Tuning an antibody Fv against a cyanobacterial MpsC domain protein

The starting design is an antibody Fv modelled against a mostly helical face of its target, a Na+-translocating membrane potential-generating system MpsC domain-containing protein from Cyanophyceae. Every structure and every effect on binding here is a computer prediction, not a measurement.

Target: MDSSFPTRGQLERTLSQRIQALYRAQLEHRPSQVFCQMFDEKIAIILEDVVTQPEQLLVESGKEELGEKVREELDQALQPQLKDLIEEIVGVEVLDILSNTKIETGRTATVAILASPPSVRNS

Starting design: VH: QVELVQSGAEVKKPGESLKISCKGSGYDPDDYGIGWVRQAPGKGLEWMGIIDLRDGVTRYSPSFQGQVTISADKSISTAYLQWSSLKASDTAMYYCATVHVLAGKLDYWGQGTLVTVSS VL: DIALTQPASVSGSPGQSITISCTGTSSDIFSKLKISWYQQHPGKAPKLMIYDDSKRPSGVSNRFSGSKSGNTASLTISGLQAEDEADYYCSSYEIVSDEAVFGGGTKLTVL

Predicted starting complex, target first:
Amino acid sequence: MDSSFPTRGQLERTLSQRIQALYRAQLEHRPSQVFCQMFDEKIAIILEDVVTQPEQLLVESGKEELGEKVREELDQALQPQLKDLIEEIVGVEVLDILSNTKIETGRTATVAILASPPSVRNS
Amino acid sequence: QVELVQSGAEVKKPGESLKISCKGSGYDPDDYGIGWVRQAPGKGLEWMGIIDLRDGVTRYSPSFQGQVTISADKSISTAYLQWSSLKASDTAMYYCATVHVLAGKLDYWGQGTLVTVSS
Amino acid sequence: DIALTQPASVSGSPGQSITISCTGTSSDIFSKLKISWYQQHPGKAPKLMIYDDSKRPSGVSNRFSGSKSGNTASLTISGLQAEDEADYYCSSYEIVSDEAVFGGGTKLTVL
Repeated sequence: MDSSFPTRGQLERTLSQRIQALYRAQLEHRPSQVFCQMFDEKIAIILEDVVTQPEQLLVESGKEELGEKVREELDQALQPQLKDLIEEIVGVEVLDILSNTKIETGRTATVAILASPPSVRNS
Repeated sequence: QVELVQSGAEVKKPGESLKISCKGSGYDPDDYGIGWVRQAPGKGLEWMGIIDLRDGVTRYSPSFQGQVTISADKSISTAYLQWSSLKASDTAMYYCATVHVLAGKLDYWGQGTLVTVSS
Repeated sequence: DIALTQPASVSGSPGQSITISCTGTSSDIFSKLKISWYQQHPGKAPKLMIYDDSKRPSGVSNRFSGSKSGNTASLTISGLQAEDEADYYCSSYEIVSDEAVFGGGTKLTVL
């Protein structure tokens, strides 16, 4: 019984690793850190150093508004794959993903809302 | 080019210890773990376990939990498979392979290390 | 808990199409798996031929195709050639537990 469910920590580690890999695969830029914490039916996800080189070039060229729009579109384009990945890992449906990126600090904050708390075992 | 190079074949006696190696190059460790697969003579492939080179965390197949030790030296991109006391039933080919973290597929394989354990 | 069952052997003639099956124990569980296929020639390491049920890695001939329906995944080899003679393994990988399962393998003979 216990060996058929992951611990909370195992899920959080897997989420962090796979989300980082997803961003690298899709944007050819690896966030330096992905931190995931599960609580009840929610997952908090913080990504560091998310700004890609093209986006940085736009900002450095004085085109901050365009850089912000590009980031918004990239984040939206990734959401379906992020949803699918989270569902695969935690085994429950993702009802919503709420996300925002501050391009000037290079951080993305994301909260995934789940249909129910994931099944976990005590470690 | 992704390449996994394994240490050479081993001939051992029951009760001896052994540590074989798998040196990787040409891949980003953030995208891959290193898994170990056993194949006894004339038999199929068996999953043994995996190590994440970034933090050294290992996961063993239940069949091999406590039977072997998987480890790594991140500084030289090398994973290891180790026995403290070999049995004749450990005679097999041992492969290392990259495990792609997103797709869960074994993309690249080492050439194999044949371990023969006999009196 | 997952067991993947393959026939012990299959055979075909050059130019024929053949299919190798990989069957799980429960279609509810099996439908959620992602199936990979590996080719192994004698004395050689396995080679990834199909992943994610039906995707081919770069460099793998389009004569190889994969599919999955119900509790069965299939590897189809069209235009069978002598070099296709090998052992073929289906596999699944669970990304949270990092547990892989291999089928028992199918020996393909080209007659």

Numbering runs sequentially along each chain. Antibody residues are marked heavy or light, and all others belong to the target.

The site is rich in arginine, and the Fv meets it with aspartates. In CDR-H1, heavy D28, D30 and D31 form salt bridges in the patch around target R24 and R30. In CDR-H2, heavy D52 and D55 pair with target R13. In the middle, target R18 hydrogen bonds to the backbones of heavy V101 and light I95 and pairs with light D98. Heavy L102 and light V96 cover nonpolar surface, while light K34 reaches target E88.

Each candidate is built on the template, meaning the best design so far, and compared with it.

Does heavy V57D compromise binding?

Result: Yes, predicted binding is weaker. The valine, in CDR-H2, rests against target R13. An aspartate could in principle pair with that arginine, but this candidate has no reliable pose to show what happens. The starting design remains the template.

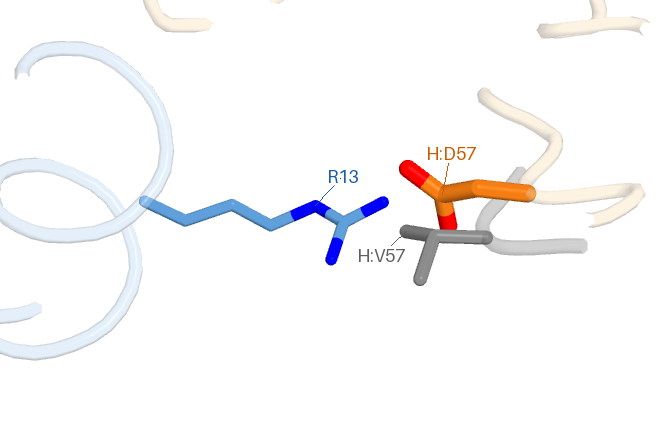
Heavy V57D beside target R13, with the old side chain in gray, the new one in orange and the target residue in blue. Here and below, any dashes link polar atoms that lie close in one sampled model; the discussion ignores those that don't recur across predictions.

Compared with the template, does heavy D31Q improve binding?

Result: No, computed binding declines sharply. The aspartate lies against target R24 and forms a salt bridge with it. Glutamine is still polar but has no charge, so it may give up that attraction without offering anything in return. The modelled complex is too uncertain to confirm this.

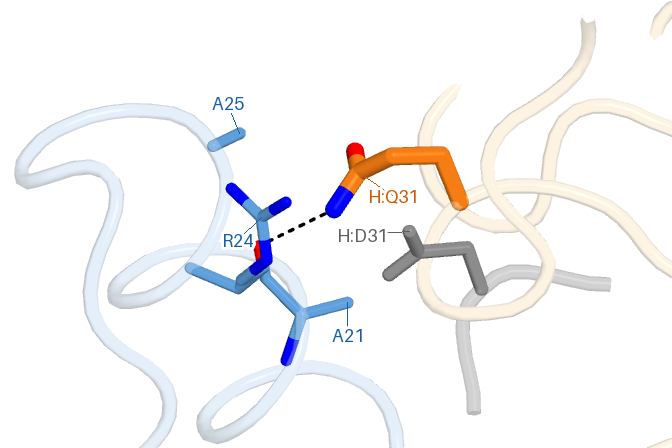
Heavy D31Q with target A21, R24 and A25.

Does heavy G104L favour or disfavour binding?

Result: It favours binding in the prediction, and this candidate becomes the template. The CDR-H3 glycine has no lasting contact, and the leucine only grazes target R18 and E88, while heavy L102 stops packing against target R18. These contacts hardly explain the gain, though replacing a flexible glycine may steady the loop.

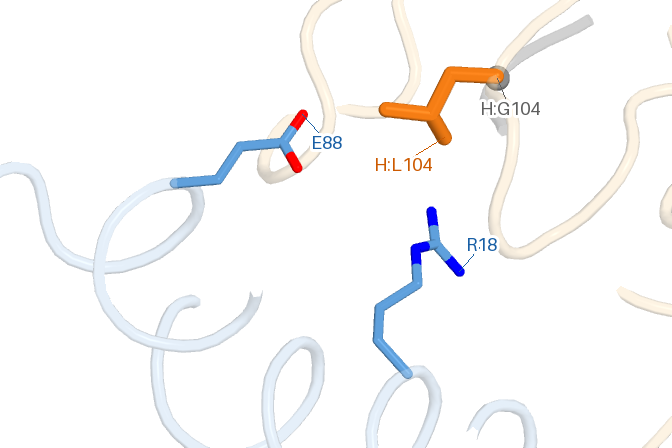
Heavy G104L with target R18 and E88.

Do heavy V101A and light I95V together cost anything in binding?

Result: No, predicted binding holds, and the template stays. In CDR-H3, heavy A101 keeps the hydrogen bond to target R18, which comes from the backbone. In CDR-L3, light V95 still lies against target R18 but loses its own backbone bond to it, and trades contact with target I89 for T14. The smaller pair seems tolerable, with no benefit.

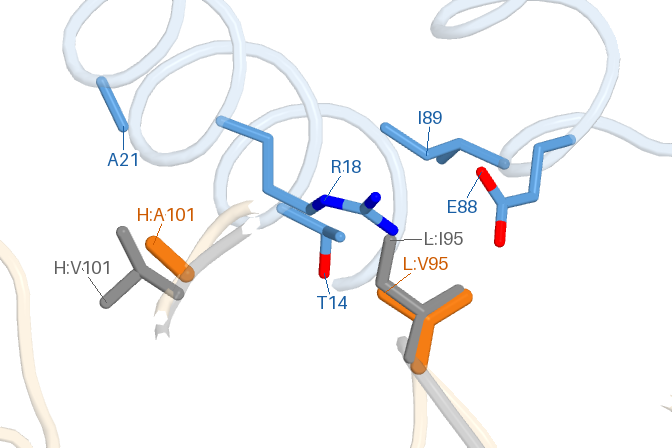
Heavy V101A and light I95V with target T14, R18, A21, E88 and I89.

Does heavy D55Y do anything to binding at all?

Result: Yes, it weakens modelled binding and is dropped. The salt bridge to target R13 gives way to a tyrosine resting on target Q17. Nearby, heavy R54 loses its packing against target Q17, and heavy V57 comes off target R13. The bulky ring may be displacing its neighbours, in addition to removing a charge.

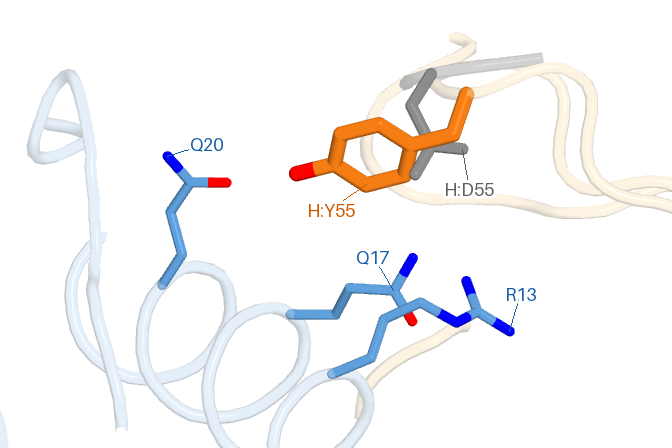
Heavy D55Y with target R13, Q17 and Q20.

Could heavy V57D boost binding on the template that carries heavy G104L?

Result: No, binding is expected to stay level, so the valine remains. The aspartate keeps contact with target R13 and adds a salt bridge to it, and heavy D30 gains one to target R24. However, heavy D52 loses its bridge to target R13, heavy R54 its packing against target Q17, and light I95 its backbone bond to target R18. Gains and losses may cancel. The same mutation fares worse on the starting design, so background appears to matter.

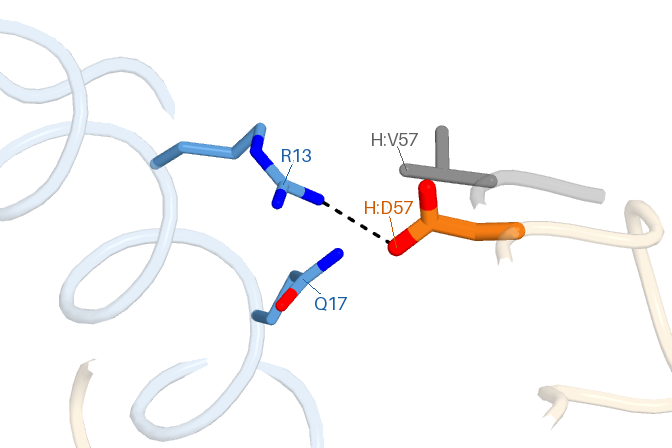
Heavy V57D with target R13 and Q17.

Does heavy L53H compromise binding?

Result: No, computed binding is intact. Neither residue at this CDR-H2 position keeps in touch with the target, which probably explains the tolerance. Heavy D52 loses its salt bridge to target R13 at no apparent cost. The template is unchanged.

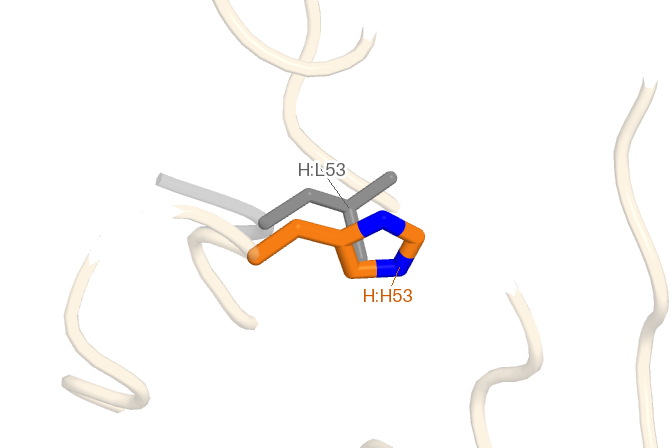
Heavy L53H, with no target residue near enough to draw.

Does the light K34Q candidate bind better than the template?

Result: No, predicted binding falls steeply. This CDR-L1 lysine pairs with target E88, an acidic spot on a largely basic site. Neutral glutamine cannot form that salt bridge, and the candidate has no dependable placement on the target. Since the mutation comes alone, the charge pair looks important.

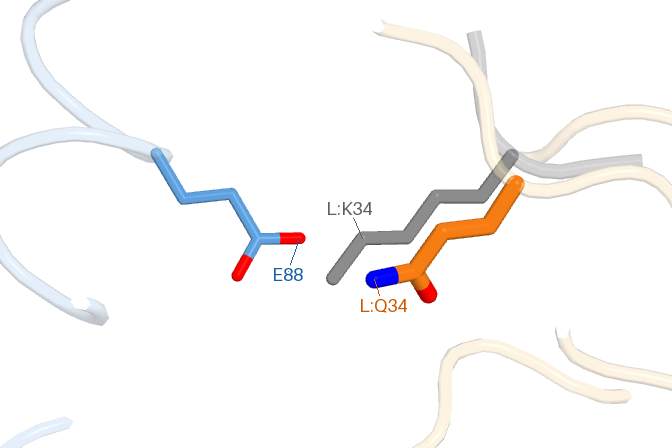
Light K34Q with target E88.

Does heavy D52T favour or disfavour binding?

Result: It does neither in the model and is not kept. The aspartate forms a salt bridge with target R13 and a hydrogen bond with Q17, whereas threonine just hydrogen bonds to R13. Elsewhere, heavy D31 takes over the bridge to target R30 from heavy D30, and heavy V101 gains contact with target Q17. A small polar residue seems sufficient here.

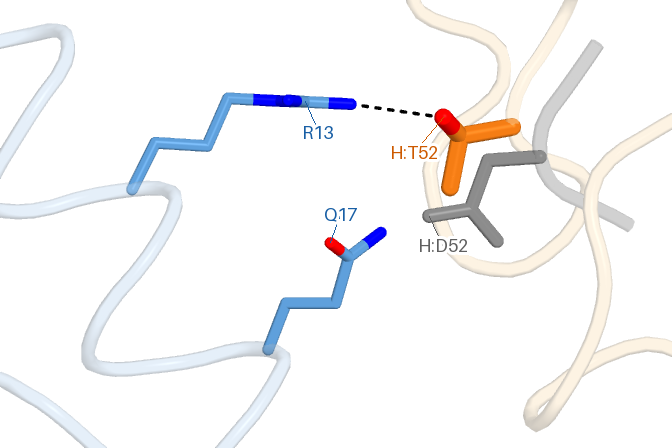
Heavy D52T with target R13 and Q17.

Is there a binding cost to heavy D52R combined with heavy L102I?

Result: Yes, the predicted loss is large. In the template, heavy D52 engages target R13 and Q17, and heavy L102 sits on target A21 and L22. The candidate yields no trustworthy pose. Arginine may repel target R13, and isoleucine, which branches closer to the backbone, may fit the helix poorly. Either or both could be responsible.

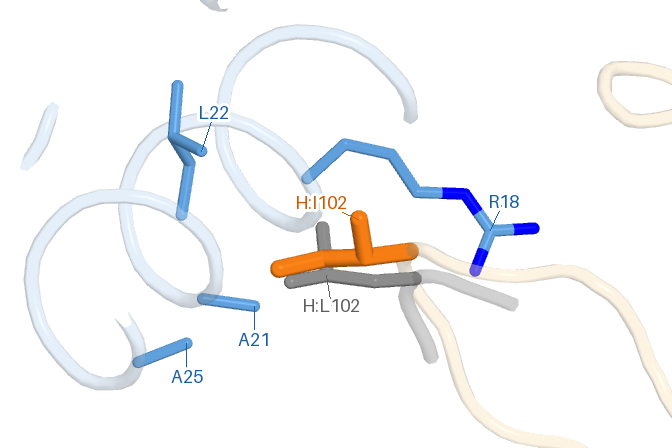
Heavy L102I with target R18, A21, L22 and A25.

Does heavy D28E make any difference to binding?

Result: Not really, it is computed to be neutral. Glutamate preserves the salt bridge to target R24, and its longer side chain also lies against that arginine. Either acid appears to serve, and the template keeps its aspartate.

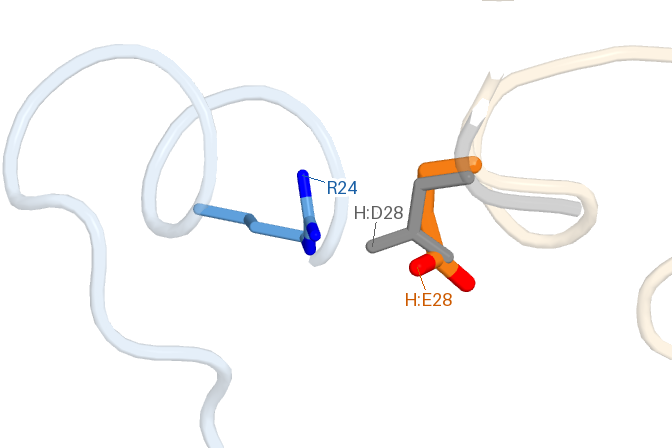
Heavy D28E with target R24.

Could heavy R54S strengthen the hold on the target?

Result: No, modelled binding stays level. The arginine leans on target Q17 and hydrogen bonds to Q20, while the short serine makes no persistent contact. The bridge from heavy D52 to target R13 also goes. Those contacts may be worth little, or shedding a positive charge near a basic surface may offset their loss. The template stands.

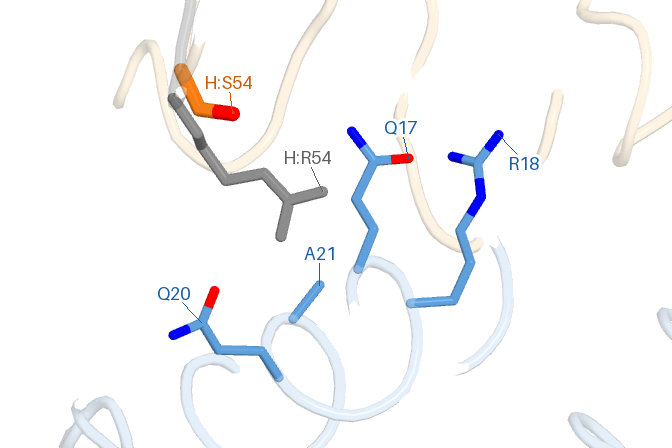
Heavy R54S with target Q17, R18, Q20 and A21.

Do heavy L102W and light V96D together compromise binding?

Result: Yes, predicted binding is badly compromised. Heavy L102 covers target A21 and L22, and light V96 nestles against target P6, Q10 and L11. Tryptophan may be too large for the first patch, and aspartate would put a charge on the mostly nonpolar second. With the mutations paired and the pose unresolved, their effects cannot be separated.

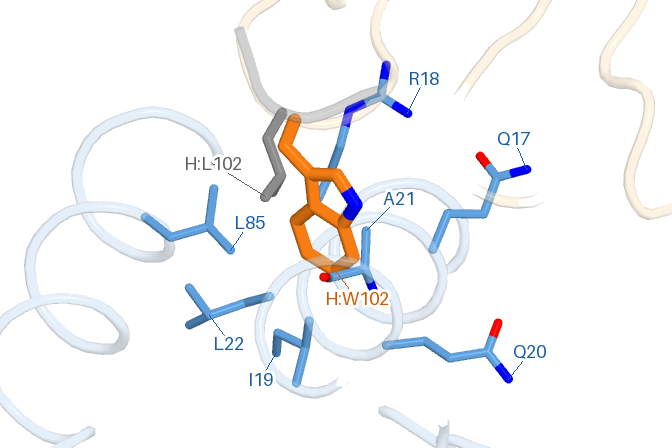
Heavy L102W, laid onto the template's pose, with target residues including R18, A21, L22 and L85.

Relative to the template, does heavy D31L improve binding?

Result: Yes, computed binding improves greatly, and this candidate is the new template. In the outgoing template the aspartate only brushes target R24, whereas leucine settles against A21, R24 and A25. Heavy D30 gains a salt bridge to target R24, and heavy L102 regains contact with target R18. Meanwhile, heavy D52 and D55 lose their bridges to target R13, and heavy R54 no longer rests on target Q17.

The target's alanines, a helical turn apart, and the hydrocarbon stem of its arginine probably make a good nonpolar seat. That would also fit heavy D31Q, since glutamine offers neither aspartate's charge nor leucine's greasy surface.

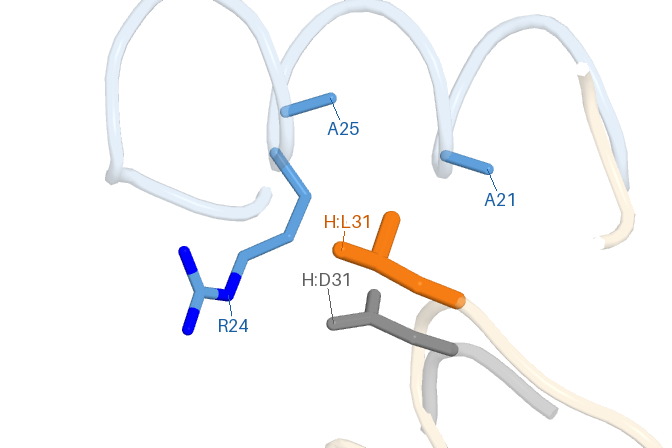
Heavy D31L with target A21, R24 and A25.

Do heavy G33W and heavy V101L together favour or disfavour binding?

Result: They are predicted to favour it, and both join the template. Where the CDR-H1 glycine has no stable contact, tryptophan lies against target Q17. Heavy L101 keeps the valine's backbone bond and packing with target R18 and extends to A21, although heavy L102 slips off target R18. Fuller coverage of the helix plausibly helps, but neither mutation can take the credit alone.

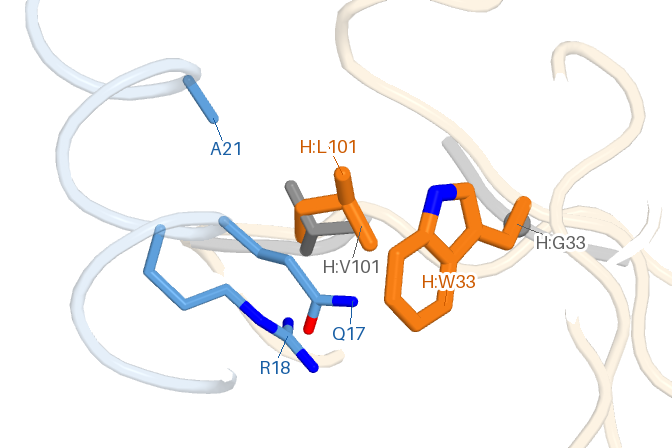
Heavy G33W and heavy V101L with target Q17, R18 and A21.

Do heavy R54S and heavy R59E cost any binding?

Result: No, binding is expected to hold, and the template stays. Heavy R54 now sits near target R30, and heavy R59 near target R13, putting like charges close together. Serine withdraws from the target, and glutamate forms a salt bridge with target R13. The charges look better matched, so the contacts do not explain the lack of a gain.

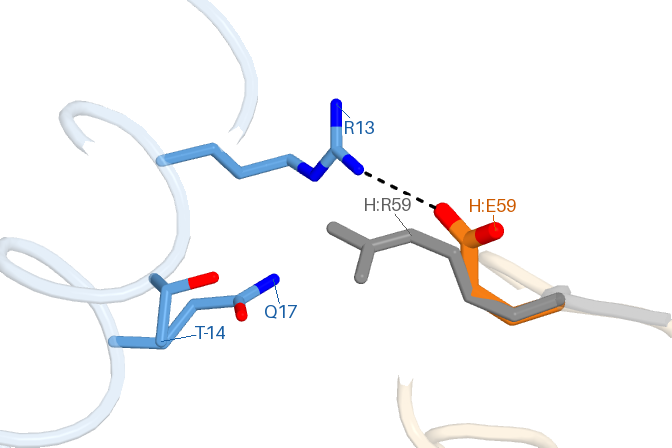
Heavy R59E with target R13, T14 and Q17.

The best design overall carries heavy D31L, G33W, V101L and G104L, with the light chain unchanged. It is predicted to bind far better than the start, and its interface is modelled with confidence.

Final design: VH: QVELVQSGAEVKKPGESLKISCKGSGYDPDLYWIGWVRQAPGKGLEWMGIIDLRDGVTRYSPSFQGQVTISADKSISTAYLQWSSLKASDTAMYYCATVHLLALKLDYWGQGTLVTVSS VL: DIALTQPASVSGSPGQSITISCTGTSSDIFSKLKISWYQQHPGKAPKLMIYDDSKRPSGVSNRFSGSKSGNTASLTISGLQAEDEADYYCSSYEIVSDEAVFGGGTKLTVL

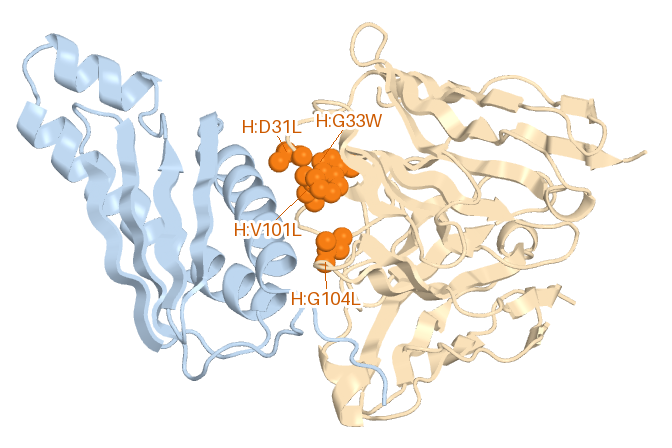
The final complex, with the target in pale blue, the binder in pale orange and side chains that differ from the start as orange spheres.

For this target, the predictions favour nonpolar coverage of the helix from Q17 to A25. Leucine at heavy 31 is the clearest case, alongside leucine at heavy 102 and the pairing of tryptophan at heavy 33 with leucine at heavy 101. Leucine also beats glycine at heavy 104, despite little direct contact. Light I95 and V96 extend the nonpolar surface toward target I89, P6 and L11.

Around that packing, the favoured design matches selected charges: lysine at light 34 for target E88, and acids at heavy 28 and 30 for the patch at target R24 and R30. Target R18 is held by light D98 and by backbone bonds from heavy 101 and light 95. Salt bridges from CDR-H2 to target R13 appear dispensable, and adding one brings no predicted gain.

The predictions argue against glutamine at heavy 31 or light 34 and tyrosine at heavy 55, and aspartate at heavy 57 is neutral at best. They also strongly disfavour heavy D52R with heavy L102I, and heavy L102W with light V96D. Those are tested only as pairs, so the cautious choice is a small polar or acidic residue at heavy 52, leucine at heavy 102 and a nonpolar side chain at light 96.